# A nanobody against a recombinase catalytic domain, mutation by mutation

The starting design is a 126-residue nanobody that sets all three CDR loops against its target, a resolvase/invertase-type recombinase catalytic domain-containing protein from Streptomycetaceae. Nothing here is measured at the bench: both the structures and the effects on binding are a model's predictions.

Target sequence: MNHKTSVAYGYMRVFCDVTSQQVLAMEARIHRFAQVERLQLVSIYNEFVNGDQSVFNDLVTEVKRASAEVVIVPSLRHFSRNGLLQSLMLSRLEDAAGVEVLTLKEDGADREVPQ

Starting nanobody: EVQLQASGGGLVQAGGSLRLSCAASGRNFSYYGVAWFRQAPGKEREFVTAISAKGRFTSYTDSVKGRFTISRDNAKNTVYLEMNSLKPEDTAVYYCATERVFNYEYYSREEEYDYWGQGTQVTVSS

A model of the two together, with the target as the first chain:
């Protein structure tokens, strides 16, 4: 039986007060998760412009093109702090390719603290 | 909003089997991770097992590994818990609960789950 490694992507929003070391630490955490779960982590998409979704829209397009199976986010606030928009963004990813969206950190936290 | 109904409990002898169901109404269950928790009389509620929204990730507490299997049928909006080789210490009220997104580090914590079913009693006689 042929077995193919599940394709995964990461998504994070880089908040204005987060250092480059904190960004690298969170990216390393996403890489470690992918290694442990034996996922093929293709790329981590970083959104830098506050309130912007252009990188997220690119991710949705890529997830659909690649038939990705997993998207990893540090927490749901990386989509949006607005609960309705957060839910809509989740649904867009899930509907694009049947993607399983996972978080690595506590849900409901208002603040991102990379490890 | 999601409303949950846990069912399938009952009295069974040790070594027997039961299948629990957690059915949802109101919304598409395929967007929610689901966990089972159980509470024996006089004890704190404890994590049993969880399954992610699309079913790609499952986890089990050590005492049930190899005996219990969680699965889901998203077309029927239902999550199942197959319980085999039941022991008297499995006696408890079993609750199903949902969370919007599976949290890889905290899926075993009650605080991660927003909606809870009322529970179904499982009694395993010796």
């Amino acid at each position: 039986m042929n077995h193919k490694t599940s394709v995964a992507y990461g998504y994070m929003r880089v908040f204005c007060d987060v250092t480059s070391q904190q960004v690298l630490a969170m990216e390393a955490r996403i890489h470690r998760f992918a290694q442990v779960e034996r996922l093929q982590l293709v790329s981590i998409y970083n959104e830098f412009v506050n309130g912007d979704q252009s990188v997220f829209n690119d991710l949705v397009t890529e997830v659909k093109r690649a038939s990705a199976e997993v998207v990893i986010v540090p927490s749901l606030r990386h989509f949006s702090r607005n609960g309705l928009l957060q839910s809509l963004m989740l649904s867009r990813l899930e509907d694009a390719a049947g993607v399983e969206v996972l978080t690595l950190k506590e849900d409901g936290a208002d603040r991102e603290v990379p490890q | 909003e999601v409303q949950l109904q846990a069912s399938g409990g009952g009295l069974v002898q040790a070594g027997g089997s039961l299948r629990l169901s957690c059915a949802a109404s109101g919304r598409n269950f395929s967007y929610y991770g689901v966990a089972w928790f159980r509470q024996a009389p006089g004890k704190e509620r404890e994590f049993v097992t969880a399954i992610s929204a699309k079913g790609r990730f499952t986890s089990y507490t050590d005492s049930v590994k190899g005996r219990f299997t969680i699965s889901r049928d998203n077309a029927k909006n239902t999550v199942y818990l197959e319980m085999n080789s039941l022991k008297p210490e499995d006696t408890a009220v079993y609750y199903c609960a949902t969370e919007r997104v599976f949290n890889y580090e905290y899926y075993s914590r009650e605080e991660e789950y927003d909606y809870w079913g009322q529970g179904t009693q499982v009694t395993v006689s010796s």

Numbering runs sequentially along each chain, without an antibody scheme. CDR2 sits around target E100, with binder F57 lying against target F33, E37, V70 and L102. CDR3 follows the same strand, pairing its backbone with target T103, while binder V101 nestles against target L76 and L90. From CDR1, Y31 reaches target E94 and D95.

## CDR1 and the tip of CDR3

The first candidate combines Y to R at position 31, Y to V at position 104 and E to Q at position 105, and is predicted to bind more tightly. R31 forms salt bridges with target E94 and D95. V104 gives up the tyrosine's contact with target E37, but touches the hydrophobic F33, L102 and L104. Q105 turns a salt bridge with target R29 into a hydrogen bond. No single mutation can take the credit, and all three enter the parent sequence, the best design so far.

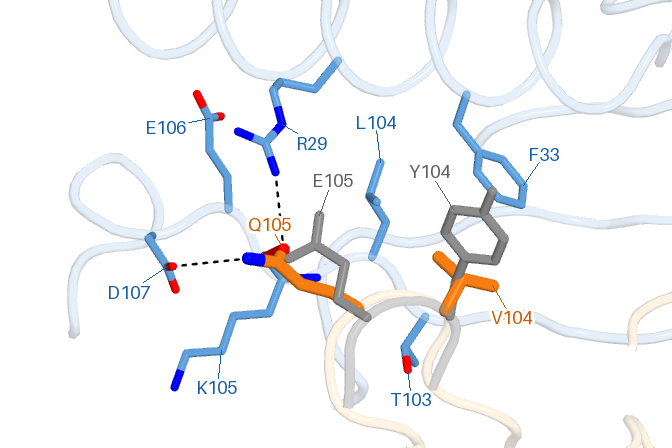
Y to V at position 104 and E to Q at position 105 near target R29, F33 and L104, with old side chains gray, new ones orange and target residues blue. Dashes in these pictures mark polar contacts in a single prediction; only those that persist from model to model count as bonds in the text.

R to Q at position 31 improves predicted binding again. The arginine's salt bridges go, and the glutamine instead hydrogen bonds to target S91 and the backbone of S87 while resting on L90. Binder K54 replaces R100 as the salt-bridge partner of target E94. A neutral amide seems to fit this helix face better, and Q31 is kept.

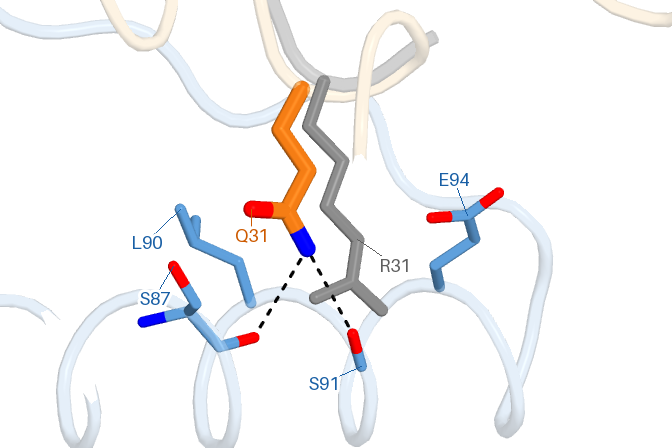
R to Q at position 31 beside target S87, L90, S91 and E94, with the old binder laid onto the new pose.

## CDR2 around target E100

With S to N at position 52, predicted binding is essentially unchanged. Either side chain touches and hydrogen bonds to target E100, and contacts gained and lost nearby may cancel out. The parent sequence keeps serine.

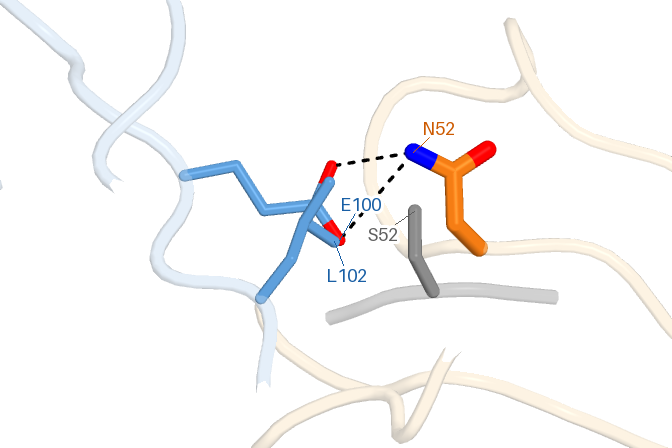
S to N at position 52, with target E100 and L102.

S to R at position 52 is a large predicted loss. The model cannot place this variant reliably, so there are no new contacts to interpret. Arginine may be too bulky for the serine's spot beside target E100, however attractive the opposite charge.

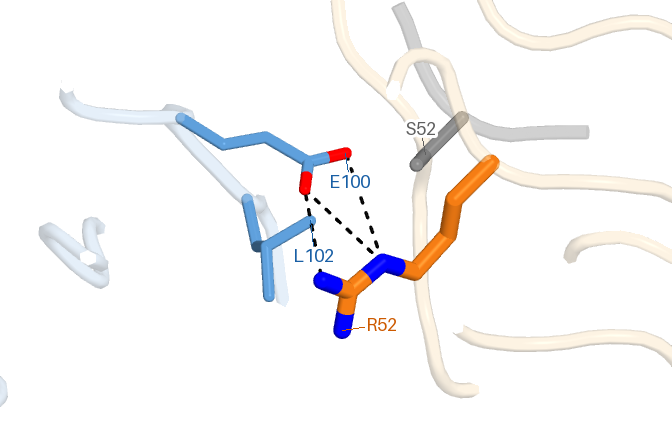
S to R at position 52, with target E100 and L102.

## CDR3 beside target L76

R to T at position 100 underperforms in silico. In the parent sequence, the arginine touches target L76 and hydrogen bonds to S87 and the backbone of G83. Threonine retains only the L76 contact, probably because it is too short to reach the others.

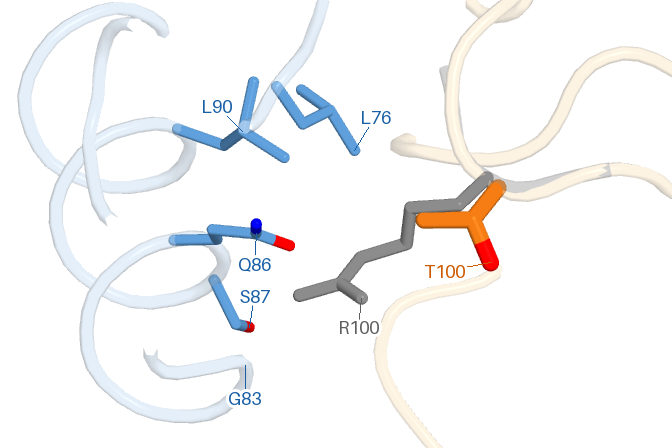
R to T at position 100 among target L76, G83, S87 and L90.

V to E at position 101 is predicted to bind far more weakly. The valine lies against target L76, L90, V101 and T103. Glutamate finds a hydrogen bond to the L76 backbone but leaves target L90 and V101. The likely cost is burying a charge in a mostly greasy patch. Neither CDR3 mutation is kept.

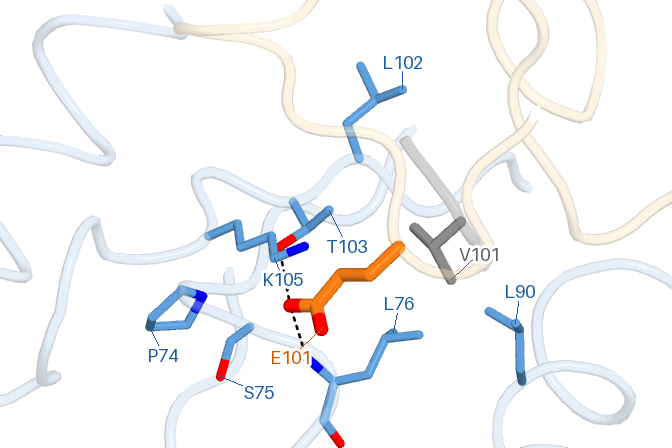
V to E at position 101 near target S75, L76, L90 and T103.

## The aromatic residue of CDR2

F to Y at position 57 outperforms the parent sequence in silico and is carried forward. The ring stays against target E37, E100 and L102 but leaves V70, while binder Q31 gains a hydrogen bond to target S87. A hydroxyl may suit these partly acidic surroundings, though it shows no hydrogen bond of its own, and the contacts do not clearly explain the gain.

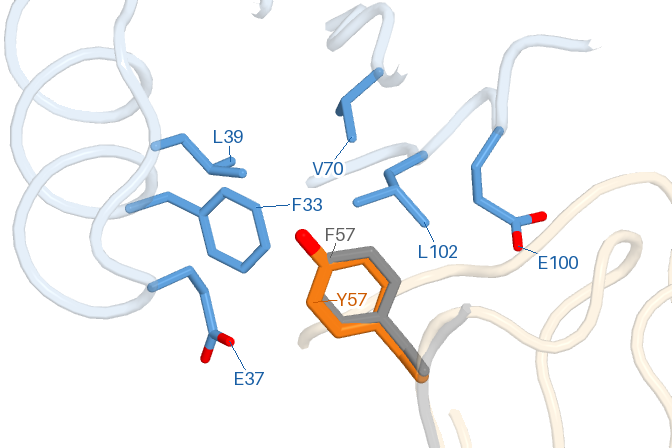
F to Y at position 57 among target E37, V70, E100 and L102.

## CDR1 and CDR2 across helix and strand

Q to R at position 31 is expected to hurt badly. Arginine recovers its salt bridges with target E94 and D95, but abandons S87, L90 and S91. Binder G55 and R56 also lose backbone hydrogen bonds to target E100. The charge pairs apparently cannot repay those losses.

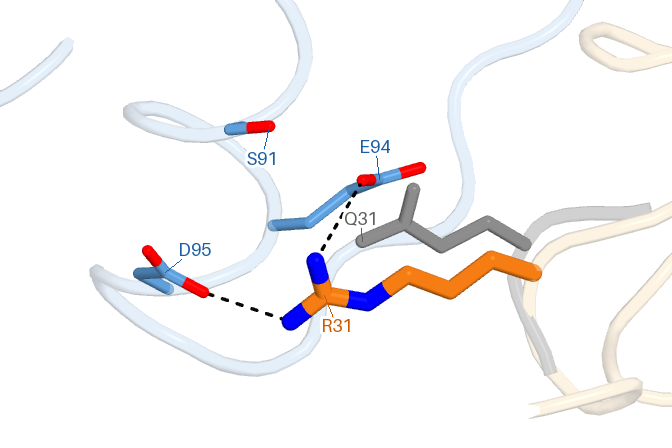
Q to R at position 31 near target S91, E94 and D95, with the old binder laid onto the new pose.

N to Q at position 28 makes no real predicted difference. The asparagine only grazes target S87 and S91, whereas glutamine hydrogen bonds to S87. At the rim, such a bond may be worth little more than one to water, and N28 stays.

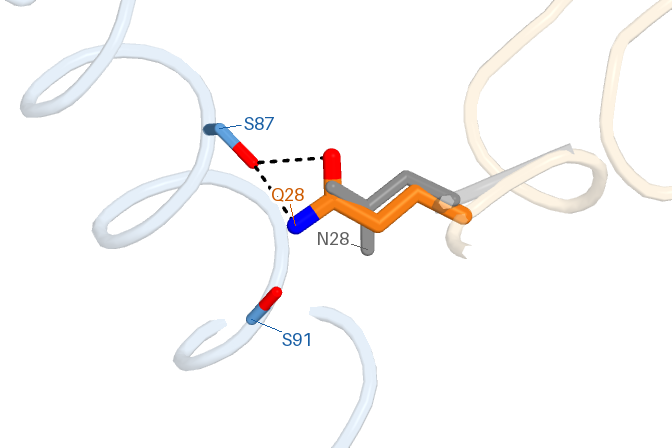
N to Q at position 28 beside target S87 and S91.

S to N at position 52, now tried alongside Y57, sharply reduces predicted binding. Asparagine still bonds to target E100, but the pose shifts and binder Q31 loses its hold on target S87 and L90. A mutation that is neutral in one parent sequence can be costly in a very similar one.

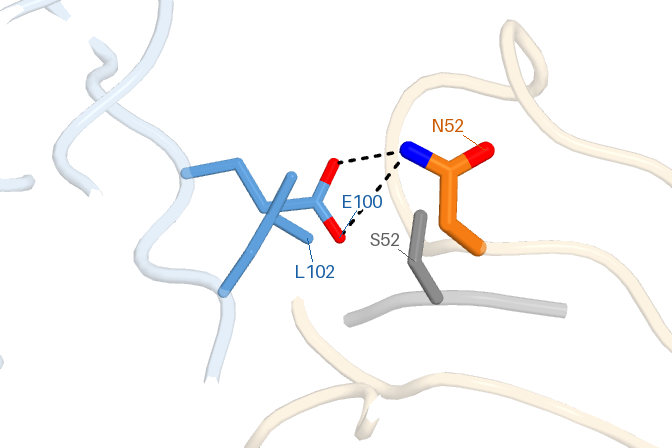
S to N at position 52, shown against target E100 and L102.

The next candidate carries N to Y at position 28, A to F at position 53 and Y to F at position 115, and it underperforms heavily in silico. Y28 leans on target S87, F53 keeps its backbone bond while adding packing against target E100 and V101, and position 115 has no lasting contact. Crowding beside the strand is possible, but the contacts neither explain the loss nor single out a mutation.

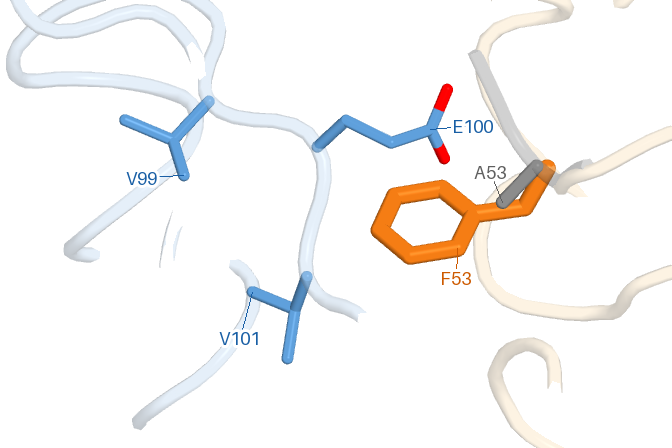
A to F at position 53 next to target V99, E100 and V101.

## CDR3 along target L102 and T103

V to S at position 104 brings a large predicted loss. Serine still touches target F33, but the packing against L102 and L104 disappears, as does the backbone pairing with T103. Valine's branched, nonpolar side chain probably both covers this patch and holds the main chain in place.

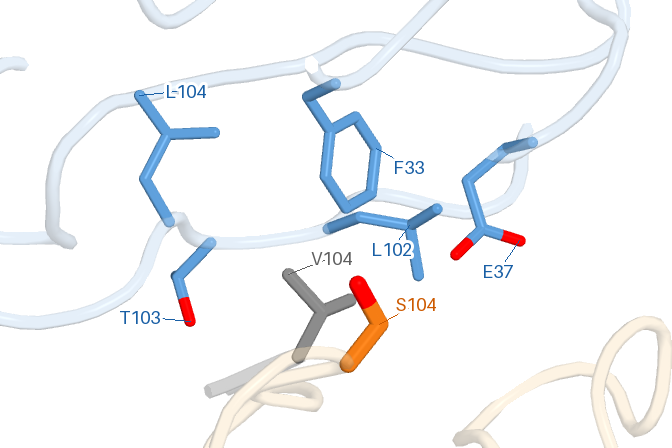
V to S at position 104 near target F33, L102, T103 and L104.

F to L at position 102 is also predicted to bind much more weakly. The backbone still pairs with target T103, but the ring's contact with target L102 is gone, and binder Q31 slips off target S87 and L90. Hydrophobicity alone seems insufficient without the ring's size or shape. The parent sequence stands.

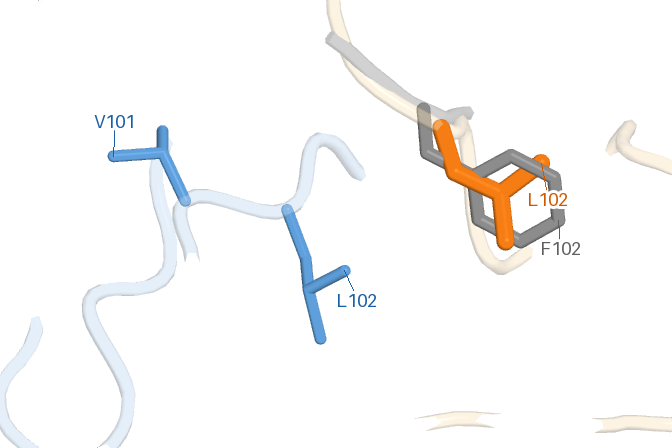
F to L at binder position 102, with target V101 and L102.

## The outskirts of CDR3 and CDR1

E to K at position 111 leaves predicted binding about where it was. Neither residue makes a steady contact with the target, which probably explains why reversing the charge matters so little.

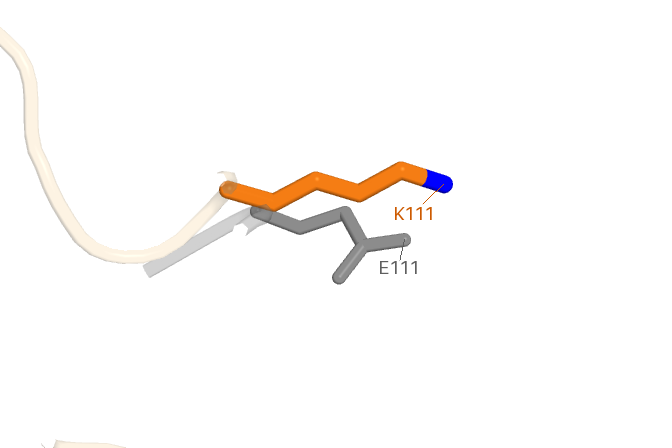
E to K at position 111, with no target residue near enough to draw.

Y to F at position 115, on its own, is neutral in silico. Neither ring consistently engages the target. This suggests that the earlier loss involving F115 owes more to Y28, F53 or the combination.

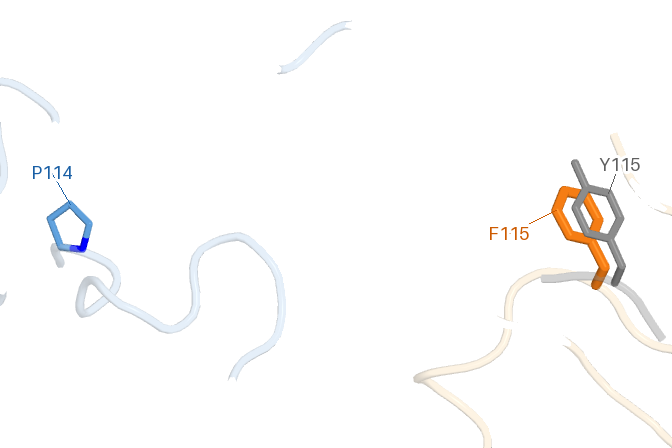
Y to F at position 115, with target P114.

N to E at position 28 is expected neither to help nor to hurt. Like glutamine, glutamate turns a glancing contact into a hydrogen bond with target S87, again without evident benefit.

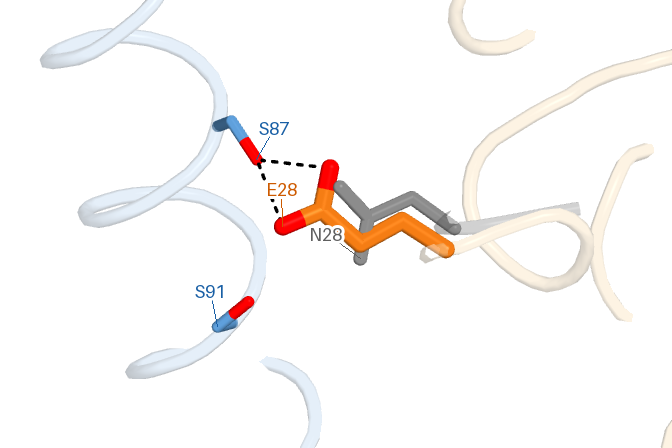
N to E at position 28 beside target S87 and S91.

After R to N at position 27, predicted binding is likewise unchanged. The position has no stable partner on the target before or after. None of these peripheral mutations is adopted.

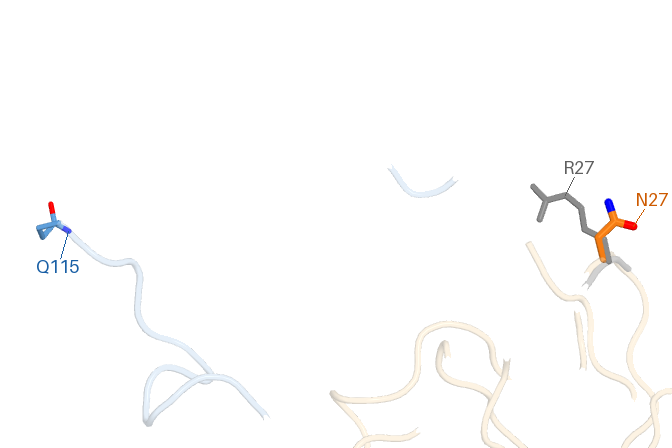
R to N at position 27, with target Q115.

## CDR1 and CDR2 by the acidic residues

Combining N to T at position 28, Q to R at position 31 and S to N at position 52 greatly reduces predicted binding. T28 makes no lasting contact, R31 trades target S87, L90 and S91 for E94 and D95, and N52 keeps its bond to target E100. Binder G55 and R56 lose their backbone bonds to E100, as they do with R31 alone. Both R31 and N52 are large predicted losses individually in this parent sequence, so either could contribute.

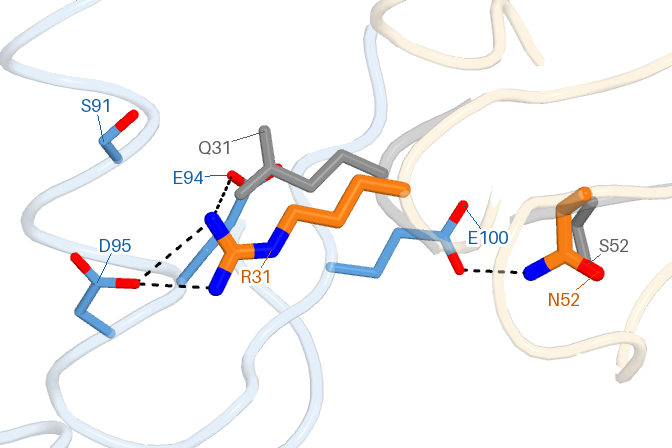
Q to R at position 31 and S to N at position 52 near target S91, E94, D95 and E100, with the old binder laid onto the new pose.

## The interface as a whole

The best design is the candidate that introduces Y57. It differs from the start by Q31, Y57, V104 and Q105, has a confidently modelled interface, and is predicted to bind far more tightly.

Final nanobody: EVQLQASGGGLVQAGGSLRLSCAASGRNFSQYGVAWFRQAPGKEREFVTAISAKGRYTSYTDSVKGRFTISRDNAKNTVYLEMNSLKPEDTAVYYCATERVFNVQYYSREEEYDYWGQGTQVTVSS

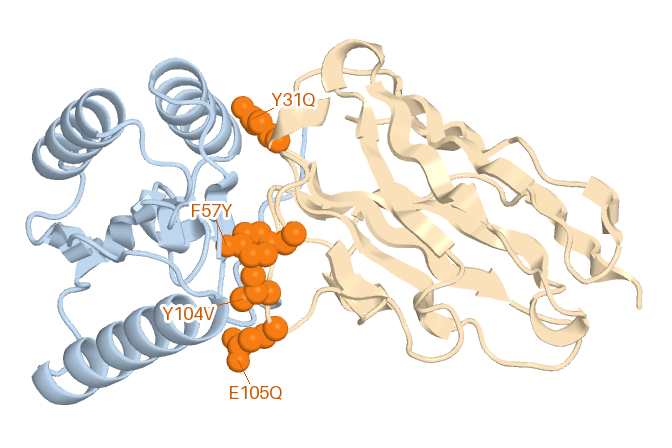
The whole final complex, with the target pale blue, the binder pale orange and side chains that differ from the start as orange spheres.

The predictions favor a binder that grips the target's E100 to T103 strand through backbone hydrogen bonds and covers the nonpolar surface around it. In CDR3, that means a hydrophobic V101, an aromatic F102 and a nonpolar residue such as valine at 104, with the long R100 reaching toward target G83. In CDR2, they favor a small serine at 52 and tyrosine over phenylalanine at 57. In CDR1, they favor a neutral glutamine at 31 against target S87, L90 and S91.

They disfavor a negative charge at binder position 101, trimming F102 or V104, enlarging S52, and placing arginine at 31 in exchange for glutamine, despite its salt bridges. The single mutations tried at binder positions 27, 28, 111 and 115 are predicted to be tolerated but to add nothing.